# Substitutions in an antibody Fv against a sesame cysteine proteinase inhibitor

The target, a cysteine proteinase inhibitor from Sesamum: MCISKIGGAPYPVEVTPEINDLGRFAVDEYNKKENTLLEFKEVYSAEKQLVNGFNYFLTLEAANEGKNNLYEATVFVTWEDNAKQLTAFKIVKARPGDIYPVEIDLGRFVVEEHNK

The starting antibody Fv, heavy and light variable domains: VH: QVQLVQSGAEVKKPGASVKVSCKASGYSFTFRGMHWVRQAPGQGLEWMGTIVPYDGNTNYAQKFQGRVSMTRDTSTSTVYMELSSLRYEDTAVYYCARGDIFRDRYFGRLRISASFYWGQGTLVTVSS VL: QSVLTQPASVSGSPGQSITISCTGTSSDVGNLYSVSWYQQHPGKAPKLMIYEVSQRPSGVSSRFSGSKSGNTASLTISGLQAEDEADYYCFSLTSNYNLVFGGGTKLTVL

Structure prediction before any mutation:
Amino acid sequence: MCISKIGGAPYPVEVTPEINDLGRFAVDEYNKKENTLLEFKEVYSAEKQLVNGFNYFLTLEAANEGKNNLYEATVFVTWEDNAKQLTAFKIVKARPGDIYPVEIDLGRFVVEEHNK
Amino acid sequence: QVQLVQSGAEVKKPGASVKVSCKASGYSFTFRGMHWVRQAPGQGLEWMGTIVPYDGNTNYAQKFQGRVSMTRDTSTSTVYMELSSLRYEDTAVYYCARGDIFRDRYFGRLRISASFYWGQGTLVTVSS
Amino acid sequence: QSVLTQPASVSGSPGQSITISCTGTSSDVGNLYSVSWYQQHPGKAPKLMIYEVSQRPSGVSSRFSGSKSGNTASLTISGLQAEDEADYYCFSLTSNYNLVFGGGTKLTVL
């Protein structure tokens, strides 16, 4: 059997209304878990990975107290129930003072704002 | 309904400068980049540089370093490209193109690359 | 420094398949992991046909496909039609985070 995506690396997919719904779900679940009030704006890019279901790796924009930030979120979706689980969520910061205008670093500038 | 609308055609003399604008609408003008790409008559596409509206960071092609300046105005969702010390060979159509964000799995970073949306182009003619 | 090399022209007959290559060096453009392809008709802005090597935007015909092997990316057009006659450009990231277009390929449909 030749199924190019089984057990494979994540691959990019177009941001559809359904992908934006996953982004909104991610922000809503993060808000519930961390008792925060992020306002979902949009998904910028998405990757999909066949596992036992699908992992979706989302780059999305949300506002925190009026300030727009970029986040990485991972949502797992099951085959049958369309059950969704937020499995990762972290802020992405453009590195101040670093000039990489065609690259945004996912690096170590994660802010611990949700513990306040 | 994403739109990129550029300023009108320009005629300039050698040694002058030109500033072309690109007004964006229909999306969040923050983290996606804006490329500037030019095309001389009968020639191919040439990337000049990219600006990120979020912080105004720029990356210029080496050929244009020192002559090109890209800026943005977040209040009007507009980017600008200024090319100075104009020469006859700078005669071209200048495009803005939105640089969309993708995950770079090899480096664990986000990158700005492909352009789903392009402006209509601005003809800049350099003549005496 | 070598950049992206494309053939200057390719041609094909209606209904046939053609492939346009885009070759870089490992020192300039790596393994072409972020290649996109643009179609341009005379007097028009470029249109994105393929992004991230092989992904097709909504509204682009499935007759267009992209792939890569090593430092060569390929755009394949099957079921060639008259409206496919245009210039085609590859576009990729260089090793120092600049971006670059290939020289372009003129496709003629005979």
């Amino acid at each position: 059997m030749c199924i190019s995506k089984i057990g494979g690396a994540p691959y990019p997919v177009e941001v559809t209304p359904e992908i934006n719904d996953l982004g909104r779900f991610a922000v809503d679940e993060y808000n519930k878990k961390e008792n925060t009030l992020l306002e979902f704006k949009e998904v910028y890019s998405a990757e999909k990975q066949l596992v036992n279901g699908f992992n979706y790796f989302l780059t999305l924009e949300a506002a925190n107290e009026g300030k727009n930030n970029l986040y990485e979120a991972t949502v797992f979706v099951t085959w049958e129930d369309n059950a969704k689980q937020l499995t990762a969520f972290k802020i992405v910061k453009a590195r101040p003072g670093d000039i990489y205008p065609v690259e945004i670093d996912l690096g170590r500038f994660v802010v611990e704002e949700h513990n306040k | 309904q994403v739109q990129l609308v550029q300023s009108g055609a320009e005629v300039k003399k050698p040694g002058a400068s030109v500033k072309v604008s690109c007004k964006a609408s229909g999306y969040s003008f923050t983290f996606r980049g804006m490329h500037w790409v030019r095309q001389a008559p009968g020639q191919g596409l040439e990337w000049m540089g990219t600006i990120v509206p979020y912080d105004g960071n720029t990356n210029y092609a080496q050929k244009f370093q020192g002559r090109v300046s890209m800026t943005r105005d977040t209040s009007t969702s507009t980017v600008y490209m200024e090319l100075s010390s104009l020469r006859y060979e700078d005669t071209a159509v200048y495009y803005c193109a939105r640089g969309d964000i993708f995950r770079d799995r090899y480096f664990g970073r986000l990158r700005i690359s492909a352009s789903f949306y392009w402006g209509q182009g601005t003809l800049v003619t350099v003549s005496s | 420094q070598s950049v992206l090399t494309q053939p200057a022209s390719v041609s094909g007959s209606p209904g046939q398949s053609i492939t346009i290559s885009c070759t870089g060096t490992s020192s300039d453009v790596g393994n072409l992991y972020s290649v996109s392809w643009y179609q341009q008709h005379p007097g028009k802005a470029p249109k994105l046909m393929i992004y991230e090597v092989s992904q097709r935007p909504s509204g682009v015909s499935s007759r267009f496909s992209g792939s890569k092997s090593g430092n060569t990316a390929s755009l394949t057009i099957s079921g060639l039609q008259a409206e496919d006659e245009a210039d085609y450009y590859c576009f990729s990231l260089t090793s120092n985070y600049n971006l670059v277009f290939g020289g372009g390929t003129k496709l003629t449909v005979l």

The site spanned target strands bearing Tyr44 and the acidic Glu42, Glu47, Glu61 and Glu72, with loops around Pro12 and Pro96. Heavy CDR-H1 lay against Tyr44, CDR-H3 reached Glu47 and Glu72, and light CDR-L2 met Pro12 and Glu14. All structures and binding effects here came from computation, not measurement.

Numbering is sequential along each chain. Binder residues are marked heavy or light, and unmarked ones are the target's. Each trial was made on the best design so far, the parent.

Trial 1. With valine in place of heavy Phe102, in CDR-H3, predicted binding fell. Both side chains only grazed Ser45. Heavy Ile112 gained contact with Ile99, while heavy Arg103 stopped packing against Glu47. The ring may have supported its neighbour's position in the loop, and the parent kept it.

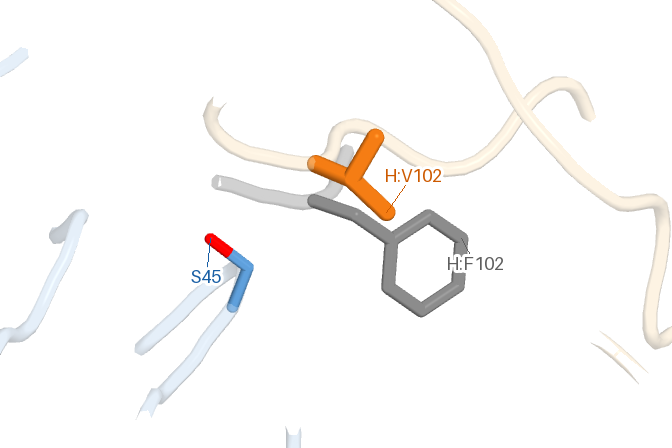
Valine in place of heavy Phe102 beside Ser45, with the old side chain gray, the new one orange and target residues blue. Each close-up shows one of several predicted models, with close polar atoms joined by dashes; the discussion ignores those that don't recur across predictions.

Trial 2. Predicted affinity with isoleucine in place of heavy Val52 (CDR-H2) and threonine in place of light Ser58 (CDR-L2) turned out essentially unchanged. Neither heavy side chain had a steady target contact. Threonine kept the backbone hydrogen bond to Glu14 and added another, but the pose shifted and light Tyr97 left Tyr100. Neither substitution was carried forward.

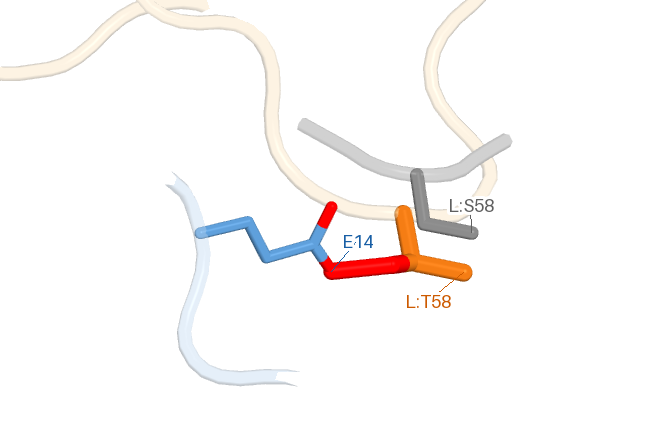
Threonine in place of light Ser58, with Glu14.

Trial 3. In the variant with phenylalanine in place of heavy Ile112, in CDR-H3, the modelled hold on the target was about the same. Isoleucine had brushed Pro101, whereas the larger ring found no steady partner. The pose moved, and heavy Thr30 lost its hydrogen bond to Glu61. The extra bulk offered no apparent benefit and was dropped.

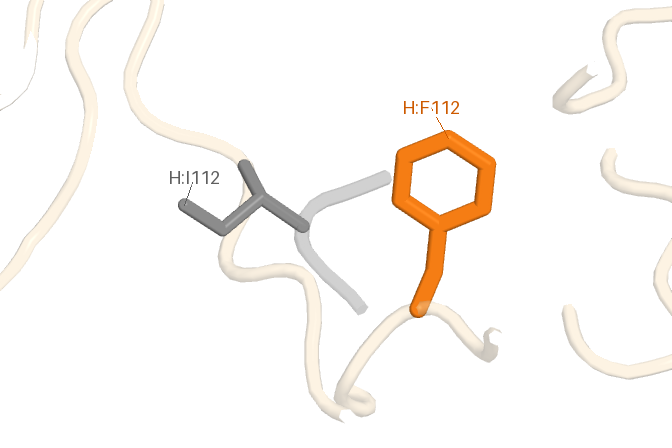
Phenylalanine in place of heavy Ile112, with the old binder laid onto the new pose and no target residue near enough to draw.

Trial 4. Giving the binder asparagine in place of light Tyr97, in CDR-L3, brought a predicted improvement in binding. Tyrosine had packed against Tyr100, and the smaller, polar asparagine made no steady contact. That loss does not explain the gain, though it suggests the aromatic pairing was dispensable. This variant became the parent.

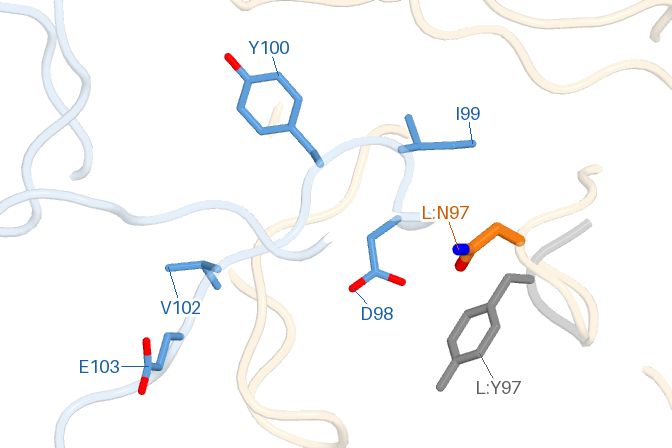
Asparagine in place of light Tyr97, with Asp98, Ile99, Tyr100, Val102 and Glu103.

Trial 5. With serine in place of heavy Ile101 (CDR-H3) and lysine in place of light Gln55 (CDR-L2), predicted binding fell sharply. The original residues had rested on Tyr44 and Pro12, respectively, but the variant could not be placed reliably on the target. Removing nonpolar surface from Tyr44 was a plausible cause, although the lysine could also have contributed. Both were discarded.

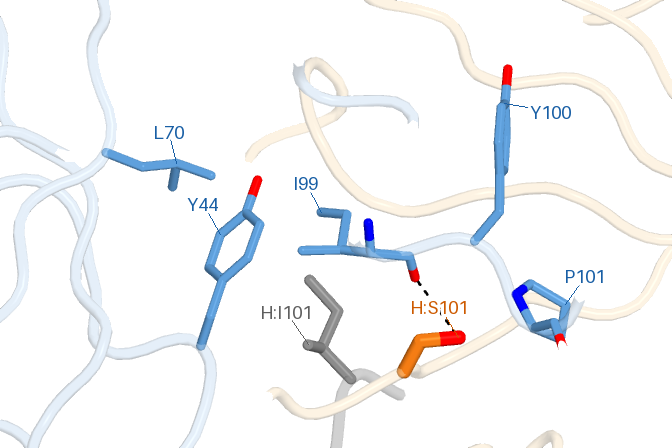
Serine in place of heavy Ile101, with Tyr44, Leu70, Ile99, Tyr100 and Pro101.

Trial 6. Computed affinity with tyrosine in place of heavy Arg32 (CDR-H1) and lysine in place of light Tyr51 (framework) came out lower. Heavy Tyr32 still packed against Tyr44, but offered Glu42 a neutral hydrogen bond where arginine had formed a salt bridge. Light Lys51 lost the tyrosine's bond to the Glu14 backbone, and light Ser58 also lost a bond to Glu14. Heavy Thr30 gained one to Asn68. Either weakened patch could account for the decline, and the parent stood.

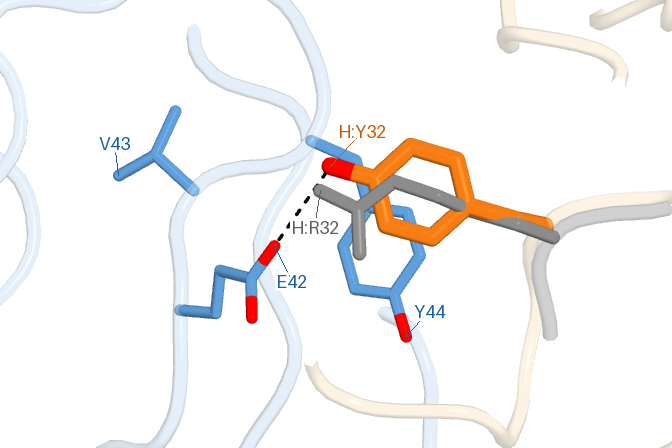
Tyrosine in place of heavy Arg32, with Glu42, Val43 and Tyr44.

Trial 7. In the variant with tyrosine in place of heavy Val52 and phenylalanine in place of heavy Gly108 (CDR-H3), the predicted hold was much weaker. Valine had packed on Ile99 in this parent, while tyrosine met Arg95 and Pro96. Glycine had skimmed Ile104, and phenylalanine found no steady contact. The pose shifted and heavy Ile112 left Tyr100. One or both rings may have been too bulky, and neither was kept.

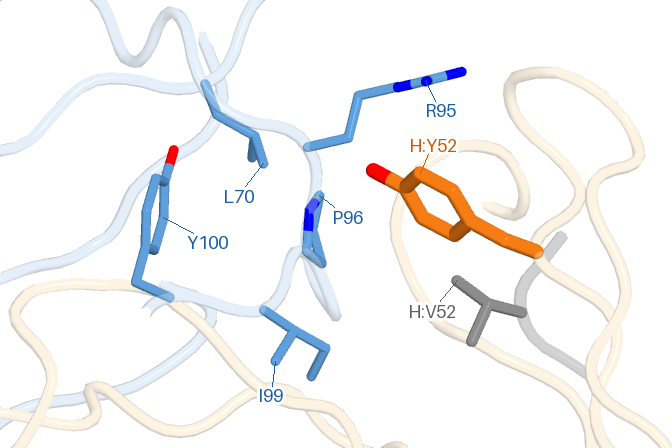
Tyrosine in place of heavy Val52, with Leu70, Arg95, Pro96, Ile99 and Tyr100.

Trial 8. Taking on lysine in place of heavy Arg109 (CDR-H3) and aspartate in place of light Asn31 (CDR-L1) produced no real change in predicted binding. Arginine had lain against Val102, whereas lysine only brushed Ile104. Light position 31 had no steady contact either way. The arginine's packing seemed to matter little, and the parent was retained.

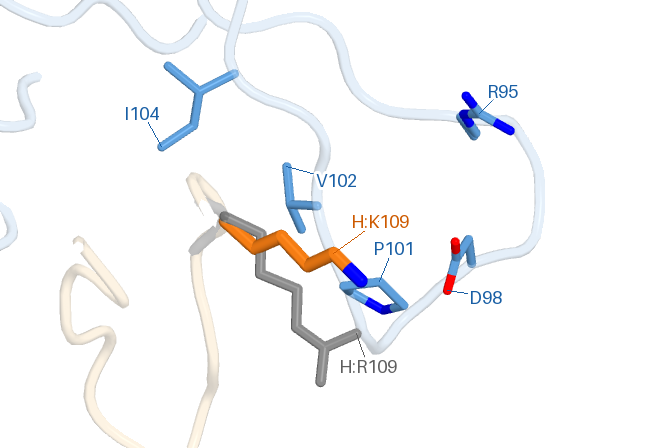
Lysine in place of heavy Arg109, with Arg95, Asp98, Pro101, Val102 and Ile104.

Trial 9. With methionine in place of heavy Phe102, modelled binding fell. Contact with Ser45 stayed marginal, but the pose shifted. Neither branched valine nor flexible methionine had matched the ring, which suggested a role in shaping CDR-H3 that hydrophobicity alone could not fill. Phenylalanine stayed.

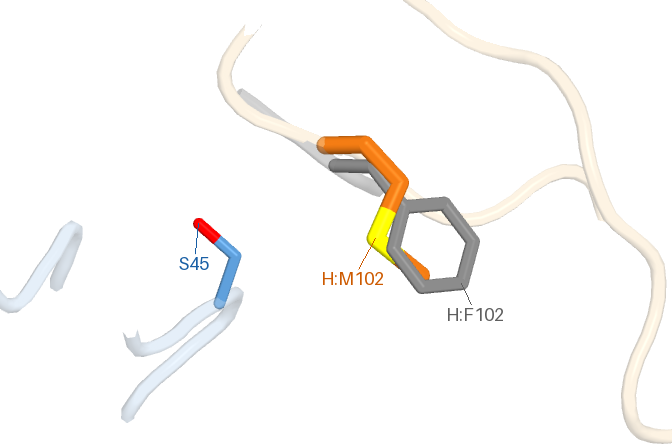
Methionine in place of heavy Phe102, with Ser45.

Trial 10. Predicted affinity with alanine in place of heavy Pro53 (CDR-H2) and glycine in place of heavy Arg109 turned out higher. Heavy position 53 had no steady contact before or after, and glycine gave up the packing on Val102. The pose shifted, and heavy Phe116 came to rest against Glu14. Both substitutions allow more backbone freedom, which may have let the loops settle, but their effects were not separated. Both passed into the new parent.

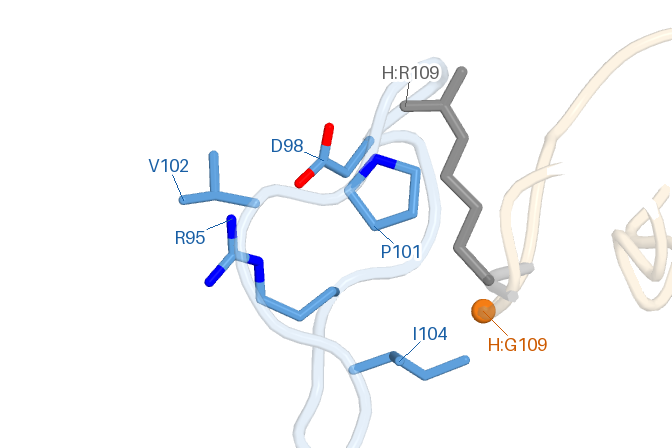
Glycine in place of heavy Arg109, with Arg95, Asp98, Pro101, Val102 and Ile104.

Trial 11. In the variant with tyrosine in place of heavy Asp104 and serine in place of heavy Gly108, both in CDR-H3, the computed hold was far weaker. Aspartate had only skirted Ile99, while tyrosine packed against Pro12, Ser45 and Glu47 in a different pose. Heavy position 108 had no steady contact in either design. The new packing may have come at the expense of the parent's fit, and the pair was rejected.

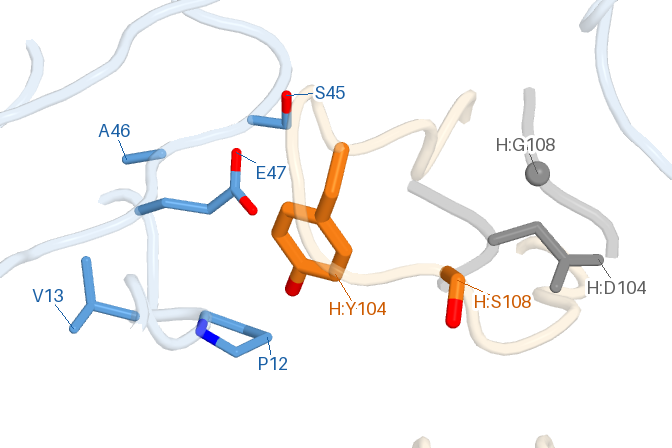
Tyrosine in place of heavy Asp104 and serine in place of heavy Gly108, with the old binder laid onto the new pose and Pro12, Val13, Ser45, Ala46 and Glu47 drawn.

Trial 12. Giving the binder asparagine in place of heavy Ile101 brought a predicted loss of binding. Isoleucine had packed against both Tyr44 and Pro96, whereas asparagine kept only Tyr44 as the pose shifted. Together with the serine in trial 5, this suggested that these two rings suited a nonpolar partner. Isoleucine remained.

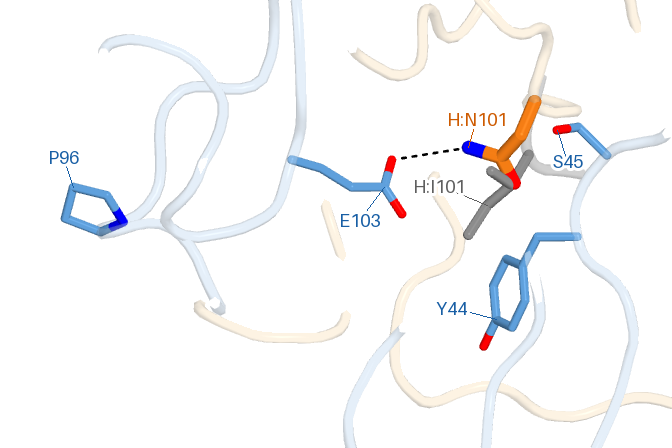
Asparagine in place of heavy Ile101, with Tyr44, Ser45, Pro96 and Glu103.

Trial 13. With tyrosine in place of heavy Arg103, in CDR-H3, predicted binding dropped steeply. Tyrosine preserved the packing on Glu47, but the salt bridge to Glu72 vanished and the pose moved. This lone substitution pointed to the importance of positive charge between the two glutamates. The parent kept its arginine.

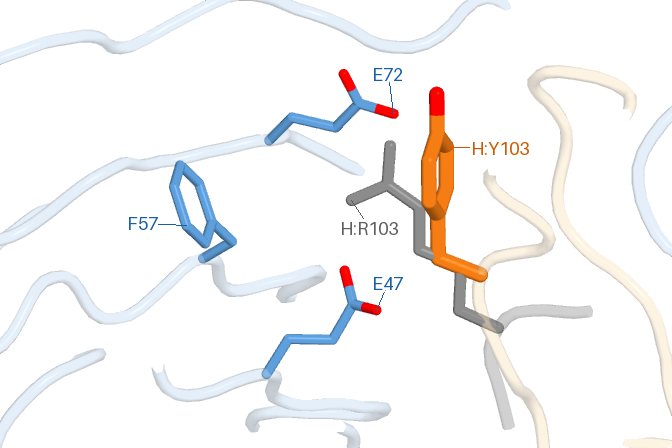
Tyrosine in place of heavy Arg103, with Glu47, Phe57 and Glu72.

Trial 14. Modelled affinity with proline in place of heavy Phe31 (CDR-H1) and glycine in place of heavy Phe102 turned out far lower. Heavy Phe31 had packed against Tyr44, Glu61, Asn68, Asn69, Leu70 and Pro96, with a backbone hydrogen bond to Tyr44, while heavy Phe102 had just reached Ser45. No dependable pose emerged for the variant. Proline lacks both the aromatic ring and a backbone NH, but heavy position 102 had already proved sensitive, so either substitution could have been responsible. Neither was kept.

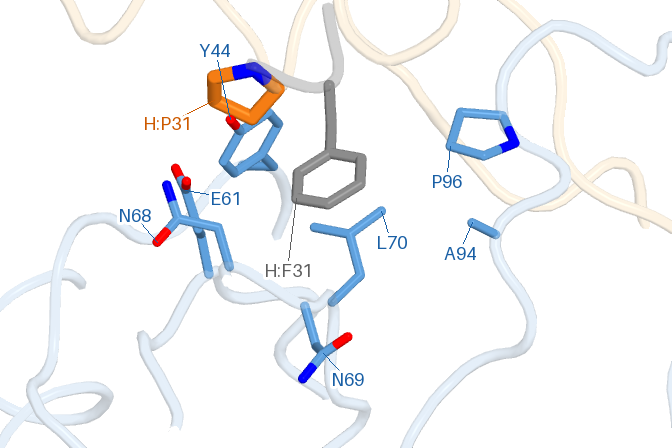
Proline in place of heavy Phe31, with the variant laid onto the earlier pose and Tyr44, Glu61, Asn68, Asn69, Leu70 and Pro96 drawn.

Trial 15. In the variant with aspartate in place of heavy Asn59 (CDR-H2) and isoleucine in place of light Leu99 (CDR-L3), the predicted hold was weaker. Neither position contacted the target steadily before or after, so the contacts left the decline unexplained. The parent stood.

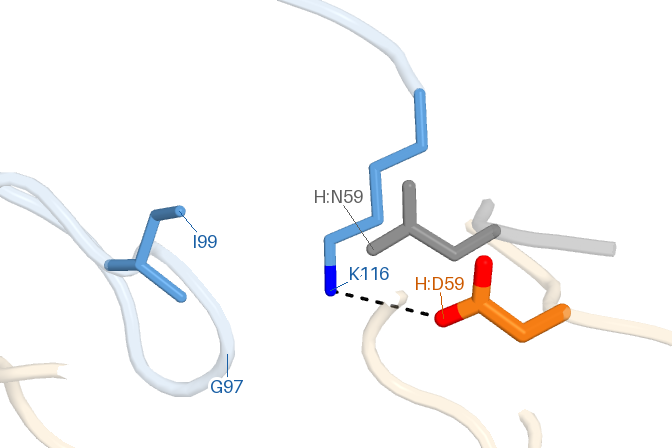
Aspartate in place of heavy Asn59, with Gly97, Ile99 and Lys116.

Trial 16. Taking on aspartate in place of heavy Ser28 (CDR-H1) and lysine in place of light Asn98 (CDR-L3) brought a large predicted loss of binding. Serine had hydrogen-bonded to Tyr44 and Glu61, and met Glu42 through packing and a backbone bond. Aspartate instead put negative charge beside both glutamates. The pose shifted, separating heavy Thr30 from Glu61, heavy Arg105 from Pro10 and heavy Phe116 from Glu14. Light position 98 made no steady contact either way, so repulsion was the likelier cause, though it was not isolated. Both were discarded.

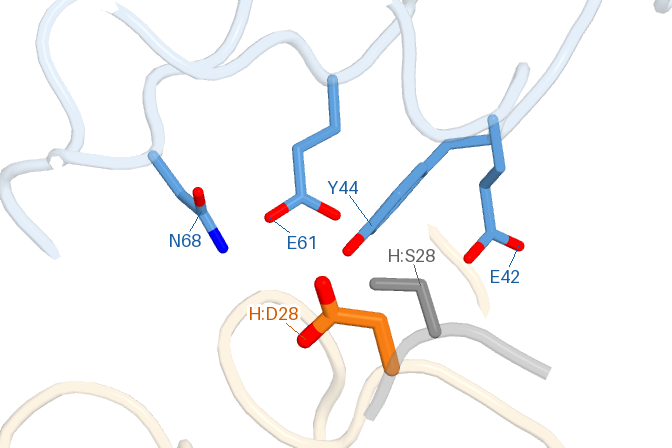
Aspartate in place of heavy Ser28, with Glu42, Tyr44, Glu61 and Asn68.

The best design was that of trial 10, carrying light Asn97, heavy Ala53 and heavy Gly109. Its predicted binding was far better than the start's, with moderate confidence in the modelled interface.

Its sequences: VH: QVQLVQSGAEVKKPGASVKVSCKASGYSFTFRGMHWVRQAPGQGLEWMGTIVAYDGNTNYAQKFQGRVSMTRDTSTSTVYMELSSLRYEDTAVYYCARGDIFRDRYFGGLRISASFYWGQGTLVTVSS VL: QSVLTQPASVSGSPGQSITISCTGTSSDVGNLYSVSWYQQHPGKAPKLMIYEVSQRPSGVSSRFSGSKSGNTASLTISGLQAEDEADYYCFSLTSNNNLVFGGGTKLTVL

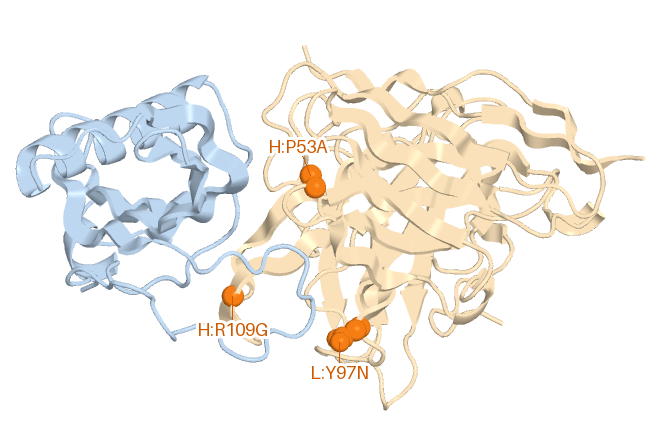
The final complex, with the target pale blue, the binder pale orange and side chains that differ from the start as orange spheres.

The predictions favored nonpolar side chains against Tyr44 and Pro96, supplied by heavy Phe31 and Ile101, and positive charge facing the acidic strands. The clearest case for charge was heavy Arg103 at Glu72. Heavy Arg32 at Glu42 was changed only in a pair, and heavy Arg105 at Glu47 went untested. Small, neutral hydroxyls at heavy positions 28 and 30 suited Glu61, while light Tyr51, Gln55 and Ser58 held the edge at Pro12 and Glu14.

Away from these contacts, the predictions favored keeping heavy Phe102 and accepted smaller residues at light position 97 and at heavy positions 53 and 109, none of which touched the target steadily. They argued against an acid near Glu42 and Glu61, a polar residue at heavy position 101 and a neutral one at heavy position 103. More tentatively, since only paired substitutions tested them, they disfavored rings at heavy positions 52 and 104 and any replacement of heavy Gly108.